Side-chain changes in a minibinder for a Sphingomonas YybH family protein

The target is a YybH family protein from Sphingomonas, or possibly one domain of it.

Target sequence: MRTFVTCAAILACAACTQQATAPTAKPDTAAETAAIEKLEQAQIAAITARDQAGATASYGDDAVFISERGETSKGRDAIVAGFKSLLADPTLKIDYKPGSKTFSDAGDMAYSTAEYTETYTDSTTKKPVTIKGMNLSVWKRQADGSWKLVADSNPAAPTG

Starting binder sequence: GSESEEEFLERLREFAERVAYEESYIEQMKQLIEFLENDDDPSAKEIAEELRVLLEYMEEEFREEVEEVAEELLEEAAEFEEEES

The two are predicted to dock like this:
């Protein structure tokens, strides 16, 4: 006697794999580049204003952030805590020069590079420090058309 | 050249700092690639592959540049020793 349980399981799996996708709906990369650049500028403006909510608004729930010192924060809660500490320095300044964006074939992910300069007060020496570095960030387009940061890396040139 | 020993030592220091920076950038890029490769999203795996190709190119160019600059610095150091003797 053949069991219907096997047939039902096969049909359920086939139904899960048959969801249609729009095969050619690639976003306008010029418009999406501009959208990402607006988010980058909004983040820098929020940092300048010491607006923690604005400074972390674009990070996804499972995002990874790597600081200029190579310290990794995984997940939104750790990233928010790190930004709270960062923004506590009243001398903090970031200058950020947006760079190129490279999109996946589907247009729903991009990586971006950008030069940055950061000035802060060293907690040990109590003296101002200025560093230069290169941001590498990865963005993912959401179902509603908005963009979120999924990865953010900020290696800085060592100071002598 | 008529570069002073002090100027030469400063260039050597700048080279070492650049090496340290490039190694840090490469390491962080490797961490990003690993993070993306572990994502289920096919686009994340595509971005990771693009970054891996870029990383391999950067590593090869960096190694070649280090070797070339190190040879130039060693030749200049030998010139200072000949002039000082």
């Amino acid at each position: 006697m053949r069991t219907f349980v096997t047939c039902a399981a096969i049909l359920a799996c086939a139904a899960c794999t048959q969801q249609a996708t729009a095969p050619t709906a690639k976003p306008d990369t010029a418009a999406e580049t501009a959208a990402i650049e607006k988010l980058e500028q909004a983040q820098i403006a929020a940092i300048t204003a010491r607006d923690q909510a604005g400074a972390t608004a674009s990070y996804g729930d499972d995002a990874v952030f790597i600081s200029e010192r190579g310290e990794t924060s995984k997940g939104r809660d750790a990233i928010v805590a790190g930004f709270k500490s960062l923004l506590a320095d009243p001398t903090l300044k970031i200058d950020y020069k947006p760079g190129s964006k490279t999109f996946s074939d589907a247009g729903d992910m991009a990586y971006s590079t950008a030069e940055y300069t950061e000035t802060y007060t060293d907690s040990t020496t109590k003296k101002p420090v200025t560093i230069k570095g290169m941001n590498l960030s990865v963005w993912k387009r959401q179902a509603d058309g908005s963009w979120k940061l999924v990865a953010d890396s900020n290696p800085a040139a060592p100071t002598g | 050249g008529s570069e002073s020993e002090e100027e030469f030592l400063e260039r050597l220091r700048e080279f070492a700092e650049r090496v340290a920076y490039e190694e840090s950038y490469i390491e962080q890029m490797k961490q990003l690639i690993e993070f993306l490769e572990n994502d289920d999203d096919p686009s994340a795996k595509e971005i990771a592959e693009e970054l891996r190709v870029l990383l391999e190119y950067m590593e090869e160019e960096f190694r070649e540049e280090v070797e070339e600059v190190a040879e130039e610095l060693l030749e200049e150091a030998a010139e200072f020793e000949e002039e000082e003797s």

All structures and effects on binding described here come from computation, not experiment.

The starting binder serves as the baseline until a variant surpasses it. F35R/S43Y alters Phe35, which rests on the target's Val64 and Ala151 from helix 1, and Ser43, which hydrogen-bonds to the target's Asp108 and touches Met109 from helix 2. The pair is predicted to make binding far worse. No reliable bound arrangement emerges. A charge on a nonpolar patch and a bulky ring in a serine's place are both plausible causes.

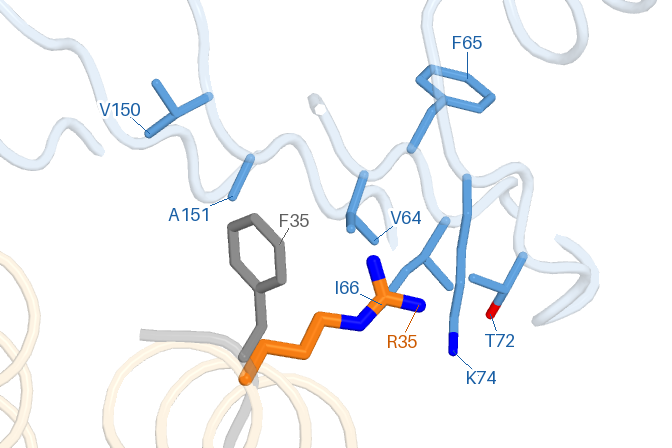
F35R overlaid on the baseline near the target's Val64 and Ala151, with the old side chain gray, the new one orange and target residues blue. Dashes in these pictures mark polar contacts in a single prediction; the discussion ignores those that don't recur across predictions.

Q28S/E46S shortens two side chains. Gln28 lies against the target's Ile66 and Pro155 and hydrogen-bonds to Ser153 and the Asn154 backbone; Glu46 meets the target's Ser104 and Asp105 and bonds to the latter's backbone. The result is a looser predicted binder. Both serines only graze the target, the binder moves, and its Gln31 and Leu32 lose contacts. Lost reach is a likely cause, though neither change is isolated.

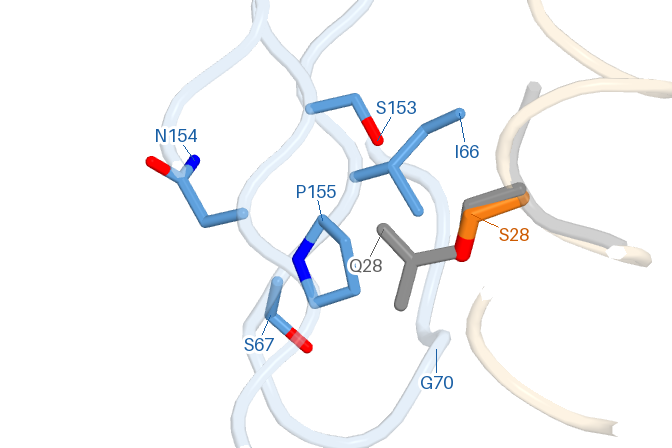
Q28S beside the target's Ile66, Ser153, Asn154 and Pro155.

D41N/E46A removes the acid at 46 along with loop residue Asp41, which forms a salt bridge with the target's Lys140 but sits near the like-charged Asp108. Predicted binding strength is essentially unchanged. The binder resettles, with Asn41 hydrogen-bonding to Asp108 and touching Met109, while Ala46 makes no lasting contact. Relief of repulsion may offset the lost bonds.

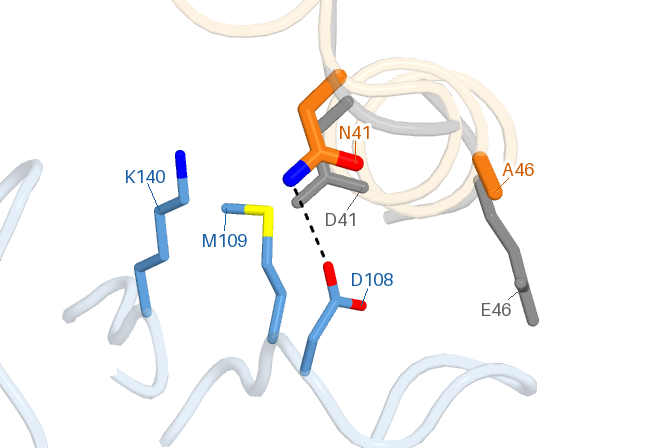
D41N/E46A with the target's Asp108, Met109 and Lys140, the old binder overlaid on the new pose.

D41E lengthens the acid that pairs with the target's Lys140. Computed affinity holds steady. Glu41 keeps the salt bridge and leans against the lysine, but remains near Asp108, so the balance of charges is probably much as before.

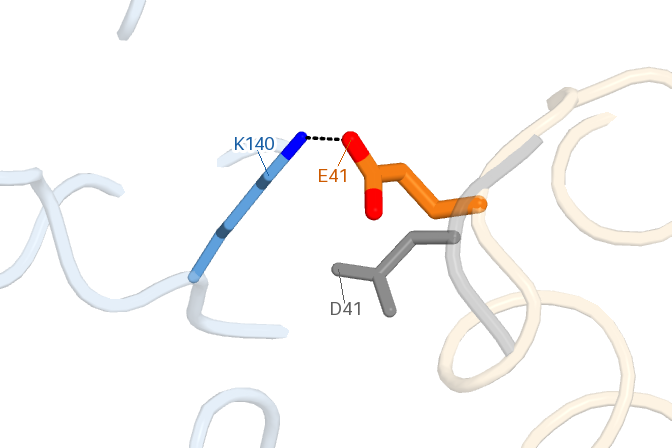
D41E beside the target's Lys140.

I47L rearranges a helix 2 side chain nestled among the target's Ser104, Met109, Tyr111 and Val138. It makes no real difference to predicted binding. Leu47 keeps Ser104 and Met109 and exchanges the others for Ala110, suggesting that this pocket accepts either shape at the same nonpolar volume.

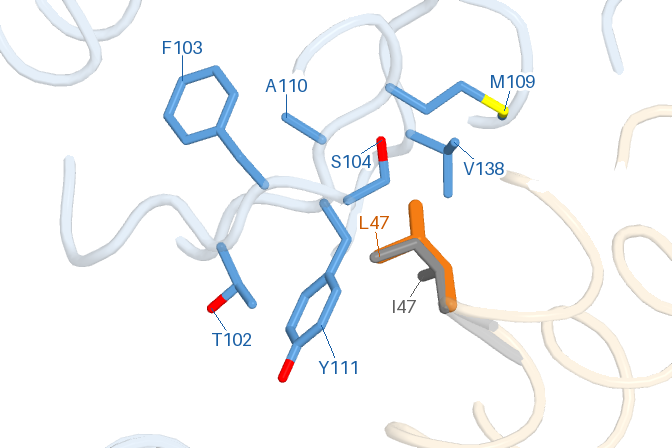
I47L among the target's Ser104, Met109, Ala110, Tyr111 and Val138.

Y21K/E46Q replaces a helix 1 ring lying along the target's Ala156, Ala157 and Pro158, and neutralizes the acid beside Asp105. The modelled binder is equivalent to the baseline. Lys21 retains only Pro158, which the binder's Glu22 now also touches, and Gln46 adds a hydrogen bond to Asp105. The ring appears dispensable, unless these gains mask its loss.

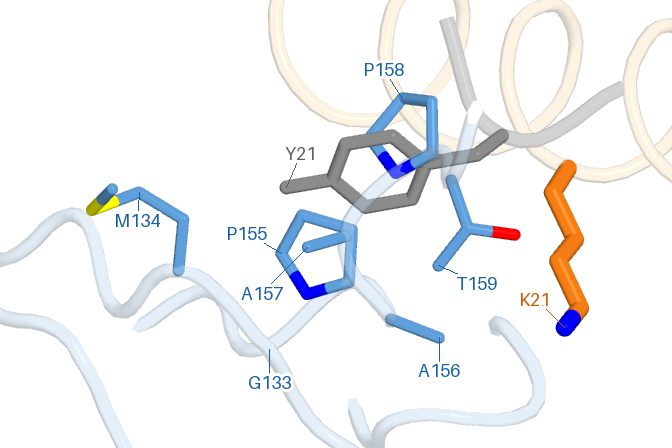
Y21K beside the target's Ala156, Ala157 and Pro158.

A20F/D41I enlarges Ala20, a helix 1 residue that just brushes the target's Pro158, and makes the partner of Lys140 nonpolar. This binder is expected to bind less strongly. Phe20 finds no stable partner, and Ile41 touches Lys140 without a salt bridge. Unlike asparagine, isoleucine can offer no substitute hydrogen bond, which may matter, although Phe20 could also contribute.

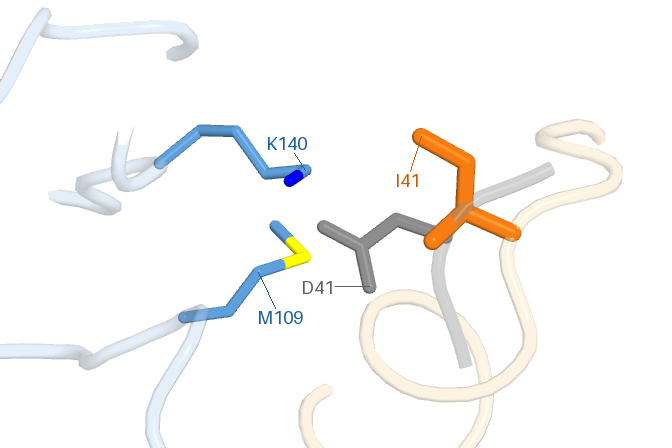
D41I beside the target's Met109 and Lys140.

A20L/S43D again enlarges the residue near the target's Pro158, and replaces the serine that bonds to Asp108. Predicted affinity falls. Leu20 stays clear of the target, while Asp43 touches Ser104 and Met109 but loses the hydrogen bond. Setting one acid against another, Asp108, is the likelier cause, though it is not tested alone.

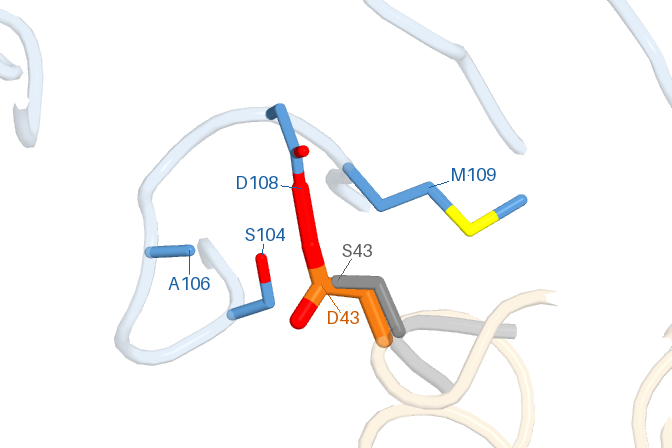
S43D among the target's Ser104, Asp108 and Met109.

E46Q by itself turns the acid lying against the target's Ser104 and Asp105 into an amide. The model has it binding no differently. Gln46 keeps the backbone bond and adds one to the Asp105 side chain. The pairing looks better, but perhaps water already screens the original repulsion.

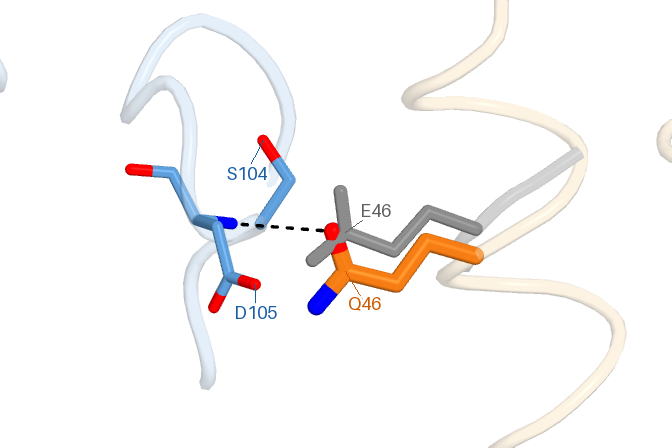
E46Q beside the target's Ser104 and Asp105.

E46V/I47V shortens both the residue facing the target's Asp105 and the one lodged by Met109 and Tyr111. It yields a much looser predicted binder. Val46 loses hold of the target, and Val47 reaches only Met109. Since a variant with Ala46 is tolerated, thinner packing at 47, or adjacent valines that suit a helix poorly, may account for the drop.

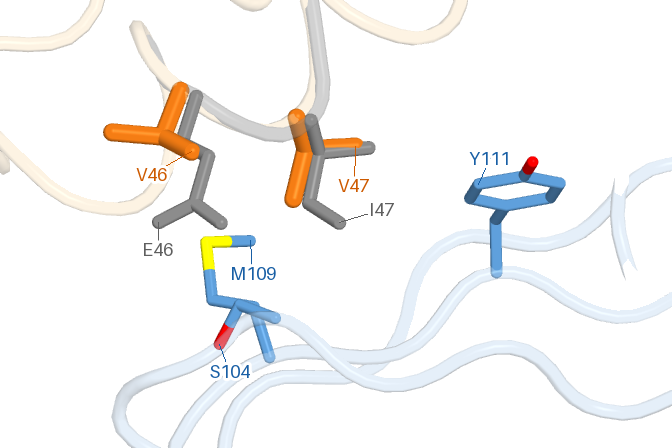
E46V/I47V near the target's Ser104, Met109 and Tyr111.

R13L replaces a helix 1 arginine that only skims the target's terminal Gly160. Modelled binding is about as strong as before. Leu13 makes no persistent contact, as might be expected of a position on the fringe of the interface.

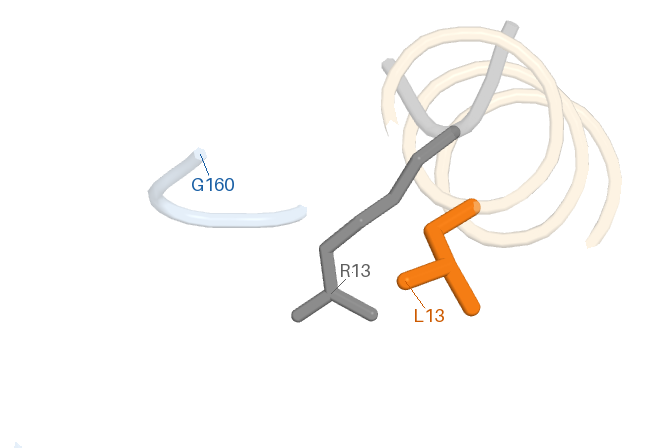
R13L near the target's Gly160.

E50W puts a large ring where a helix 2 glutamate lightly touches the target's Thr102, Phe103 and Tyr111. Predicted affinity stays level. Trp50 lies against the target's Ala22, Pro23 and Tyr111, but the binder repositions and its Leu32 leaves Leu136 and Ala151. New packing seems to replace old packing instead of adding to it.

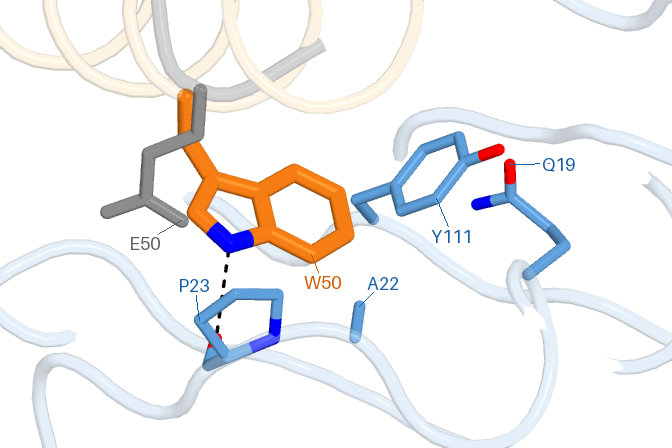
E50W among the target's Ala22, Pro23 and Tyr111.

I47V/L51F shrinks the isoleucine by the target's Met109 and enlarges Leu51, which sits a turn further along helix 2, against the target's Tyr111 and Leu136. Binding is predicted to be much the same. In a somewhat altered pose, Val47 touches Met109 and Tyr111, and Phe51 keeps the leucine's partners while taking over Val138. The ring may fill the space that valine vacates, so Val47 is not always costly.

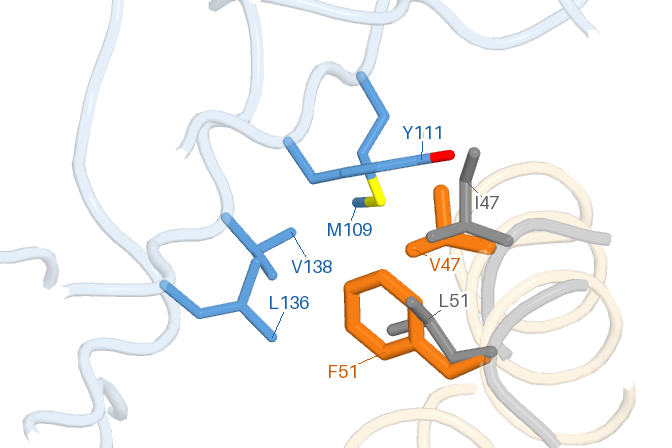
I47V/L51F among the target's Met109, Tyr111, Leu136 and Val138.

R18Y replaces a helix 1 arginine that has no consistent contact with the target. It yields a tighter predicted binder and becomes the baseline. Tyr18 lies against the target's Phe4 and hydrogen-bonds to the Val5 backbone. The pose adjusts, and the binder's Glu22 engages Thr6 and Cys7. A ring bearing a hydroxyl probably suits this N-terminal segment, which offers both nonpolar side chains and free backbone groups.

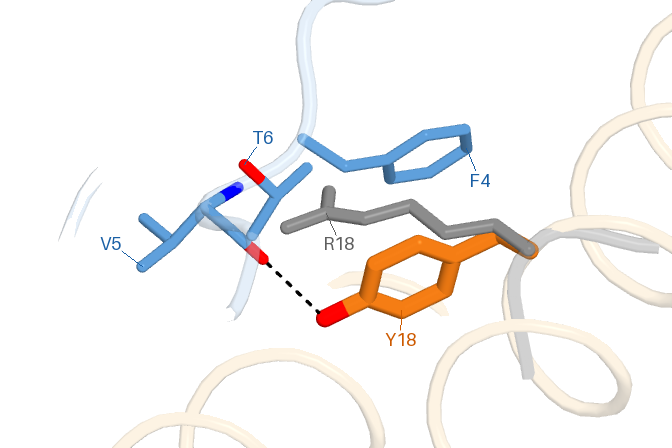
R18Y beside the target's Phe4, Val5 and Thr6.

A20I/Y25F is made on the Tyr18 baseline. Here Ala20 stands apart from the target, while Tyr25, also in helix 1, contacts the target's Cys7, Ala8, Leu11, Pro155 and Ala156 and bonds to the Pro155 backbone. The pair is predicted to strengthen binding, and both changes are carried forward. Ile20 remains out of contact; Phe25 sits among Cys7, Ala8, Met134 and Pro155. The binder's Leu54 gains the target's Ala14, and Gln28 trades its bond to Ser153 for one to the Glu68 backbone. The nonpolar pocket may prefer a ring without a hydroxyl, but an indirect effect of Ile20 cannot be excluded.

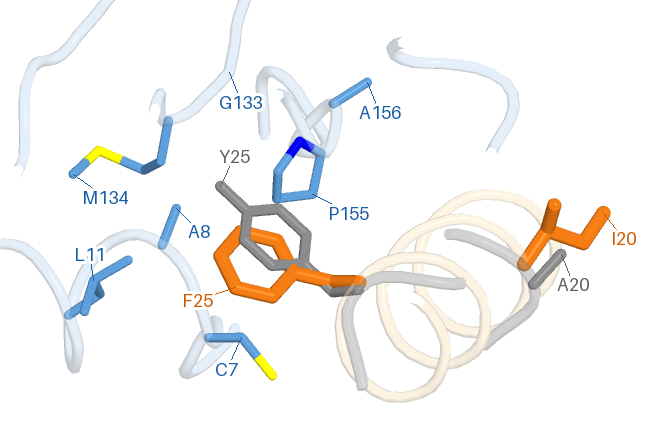
A20I/Y25F, with the target's Cys7, Ala8, Met134 and Pro155 shown.

E17N neutralizes a helix 1 glutamate with no regular partner on the target. Computed affinity is little changed from the new baseline. Asn17 only grazes the target's Pro158 and Thr159, probably too lightly to matter.

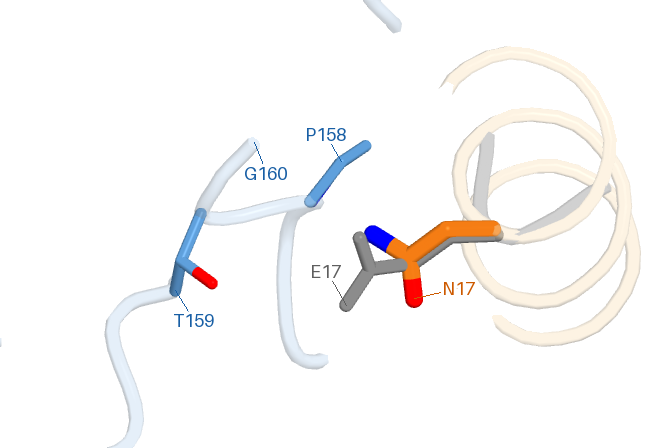
E17N near the target's Pro158 and Thr159.

V69T adds polarity to a helix 2 residue resting on the target's Arg2 and Phe4. It makes predicted binding neither better nor worse. Thr69 keeps Phe4 and hydrogen-bonds to Arg2, a gain that may only repay the cost of drawing its hydroxyl out of water.

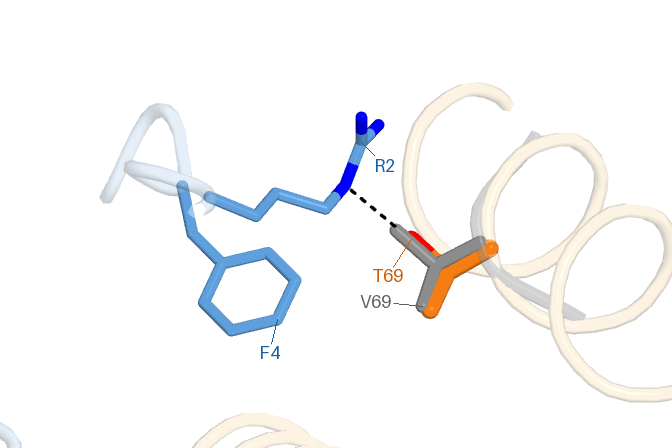
V69T beside the target's Arg2 and Phe4.

Y21F removes the hydroxyl from the ring along the target's Ala156, Ala157 and Pro158. The modelled binder matches the baseline. Phe21 keeps Ala156 and moves toward Ala8, Gly133, Met134 and Pro155, while the binder's Tyr18 and Gln28 lose their hydrogen bonds to the target's backbone. These gains and losses plausibly cancel.

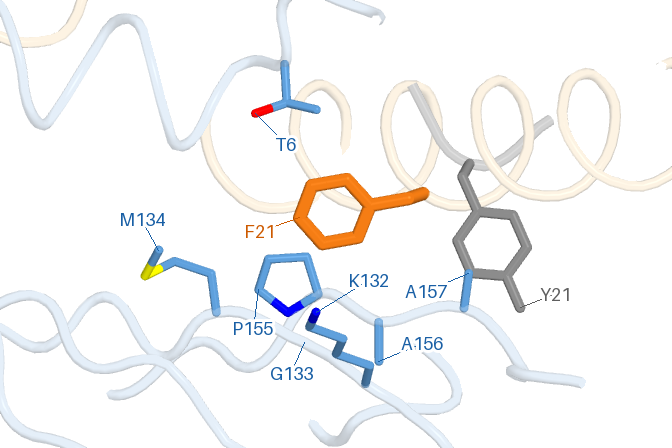
Y21F among the target's Gly133, Met134, Pro155 and Ala156.

The best design overall carries R18Y/A20I/Y25F. It is predicted to bind better than the starting binder, through a confidently modelled interface.

Final binder sequence: GSESEEEFLERLREFAEYVIYEESFIEQMKQLIEFLENDDDPSAKEIAEELRVLLEYMEEEFREEVEEVAEELLEEAAEFEEEES

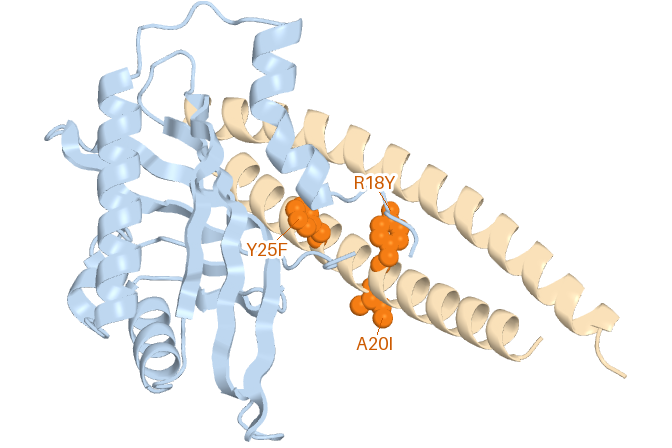
The final complex, with the target pale blue, the binder pale orange and the side chains that differ from the start as orange spheres.

The predictions favor a binder that covers the nonpolar face of the target's strands and also holds its N-terminal segment. On the strands, the binder's Leu32, Phe35, Leu36, Ile47 and Leu51 meet the target's Val64, Met109, Tyr111, Leu136, Val138 and Ala151. These positions appear to need substantial hydrophobic side chains, with leucine acceptable at 47, or valine when paired with Phe51. At the N-terminal segment, tyrosine at 18 is the only individually demonstrated gain in the model. Phenylalanine at 25, alongside Ile20, is also favored. The binder's Met58 and Val69 add nonpolar contact there, and its Glu65, Glu68 and Glu72 pair with the target's Arg2.

Among the polar positions, the predictions favor a long hydrogen-bonding side chain at 28, a small neutral one at 43, and an acid or amide at 41, while 46 accepts glutamate or glutamine equally. The changes best avoided, all judged from paired variants, are a charge at 35, bulk or an acid at 43, serine at 28, a hydrophobe at 41, and valines at both 46 and 47. The changes tried at 13, 17, 21, 50 and 69 bring no predicted benefit, even where they add contacts.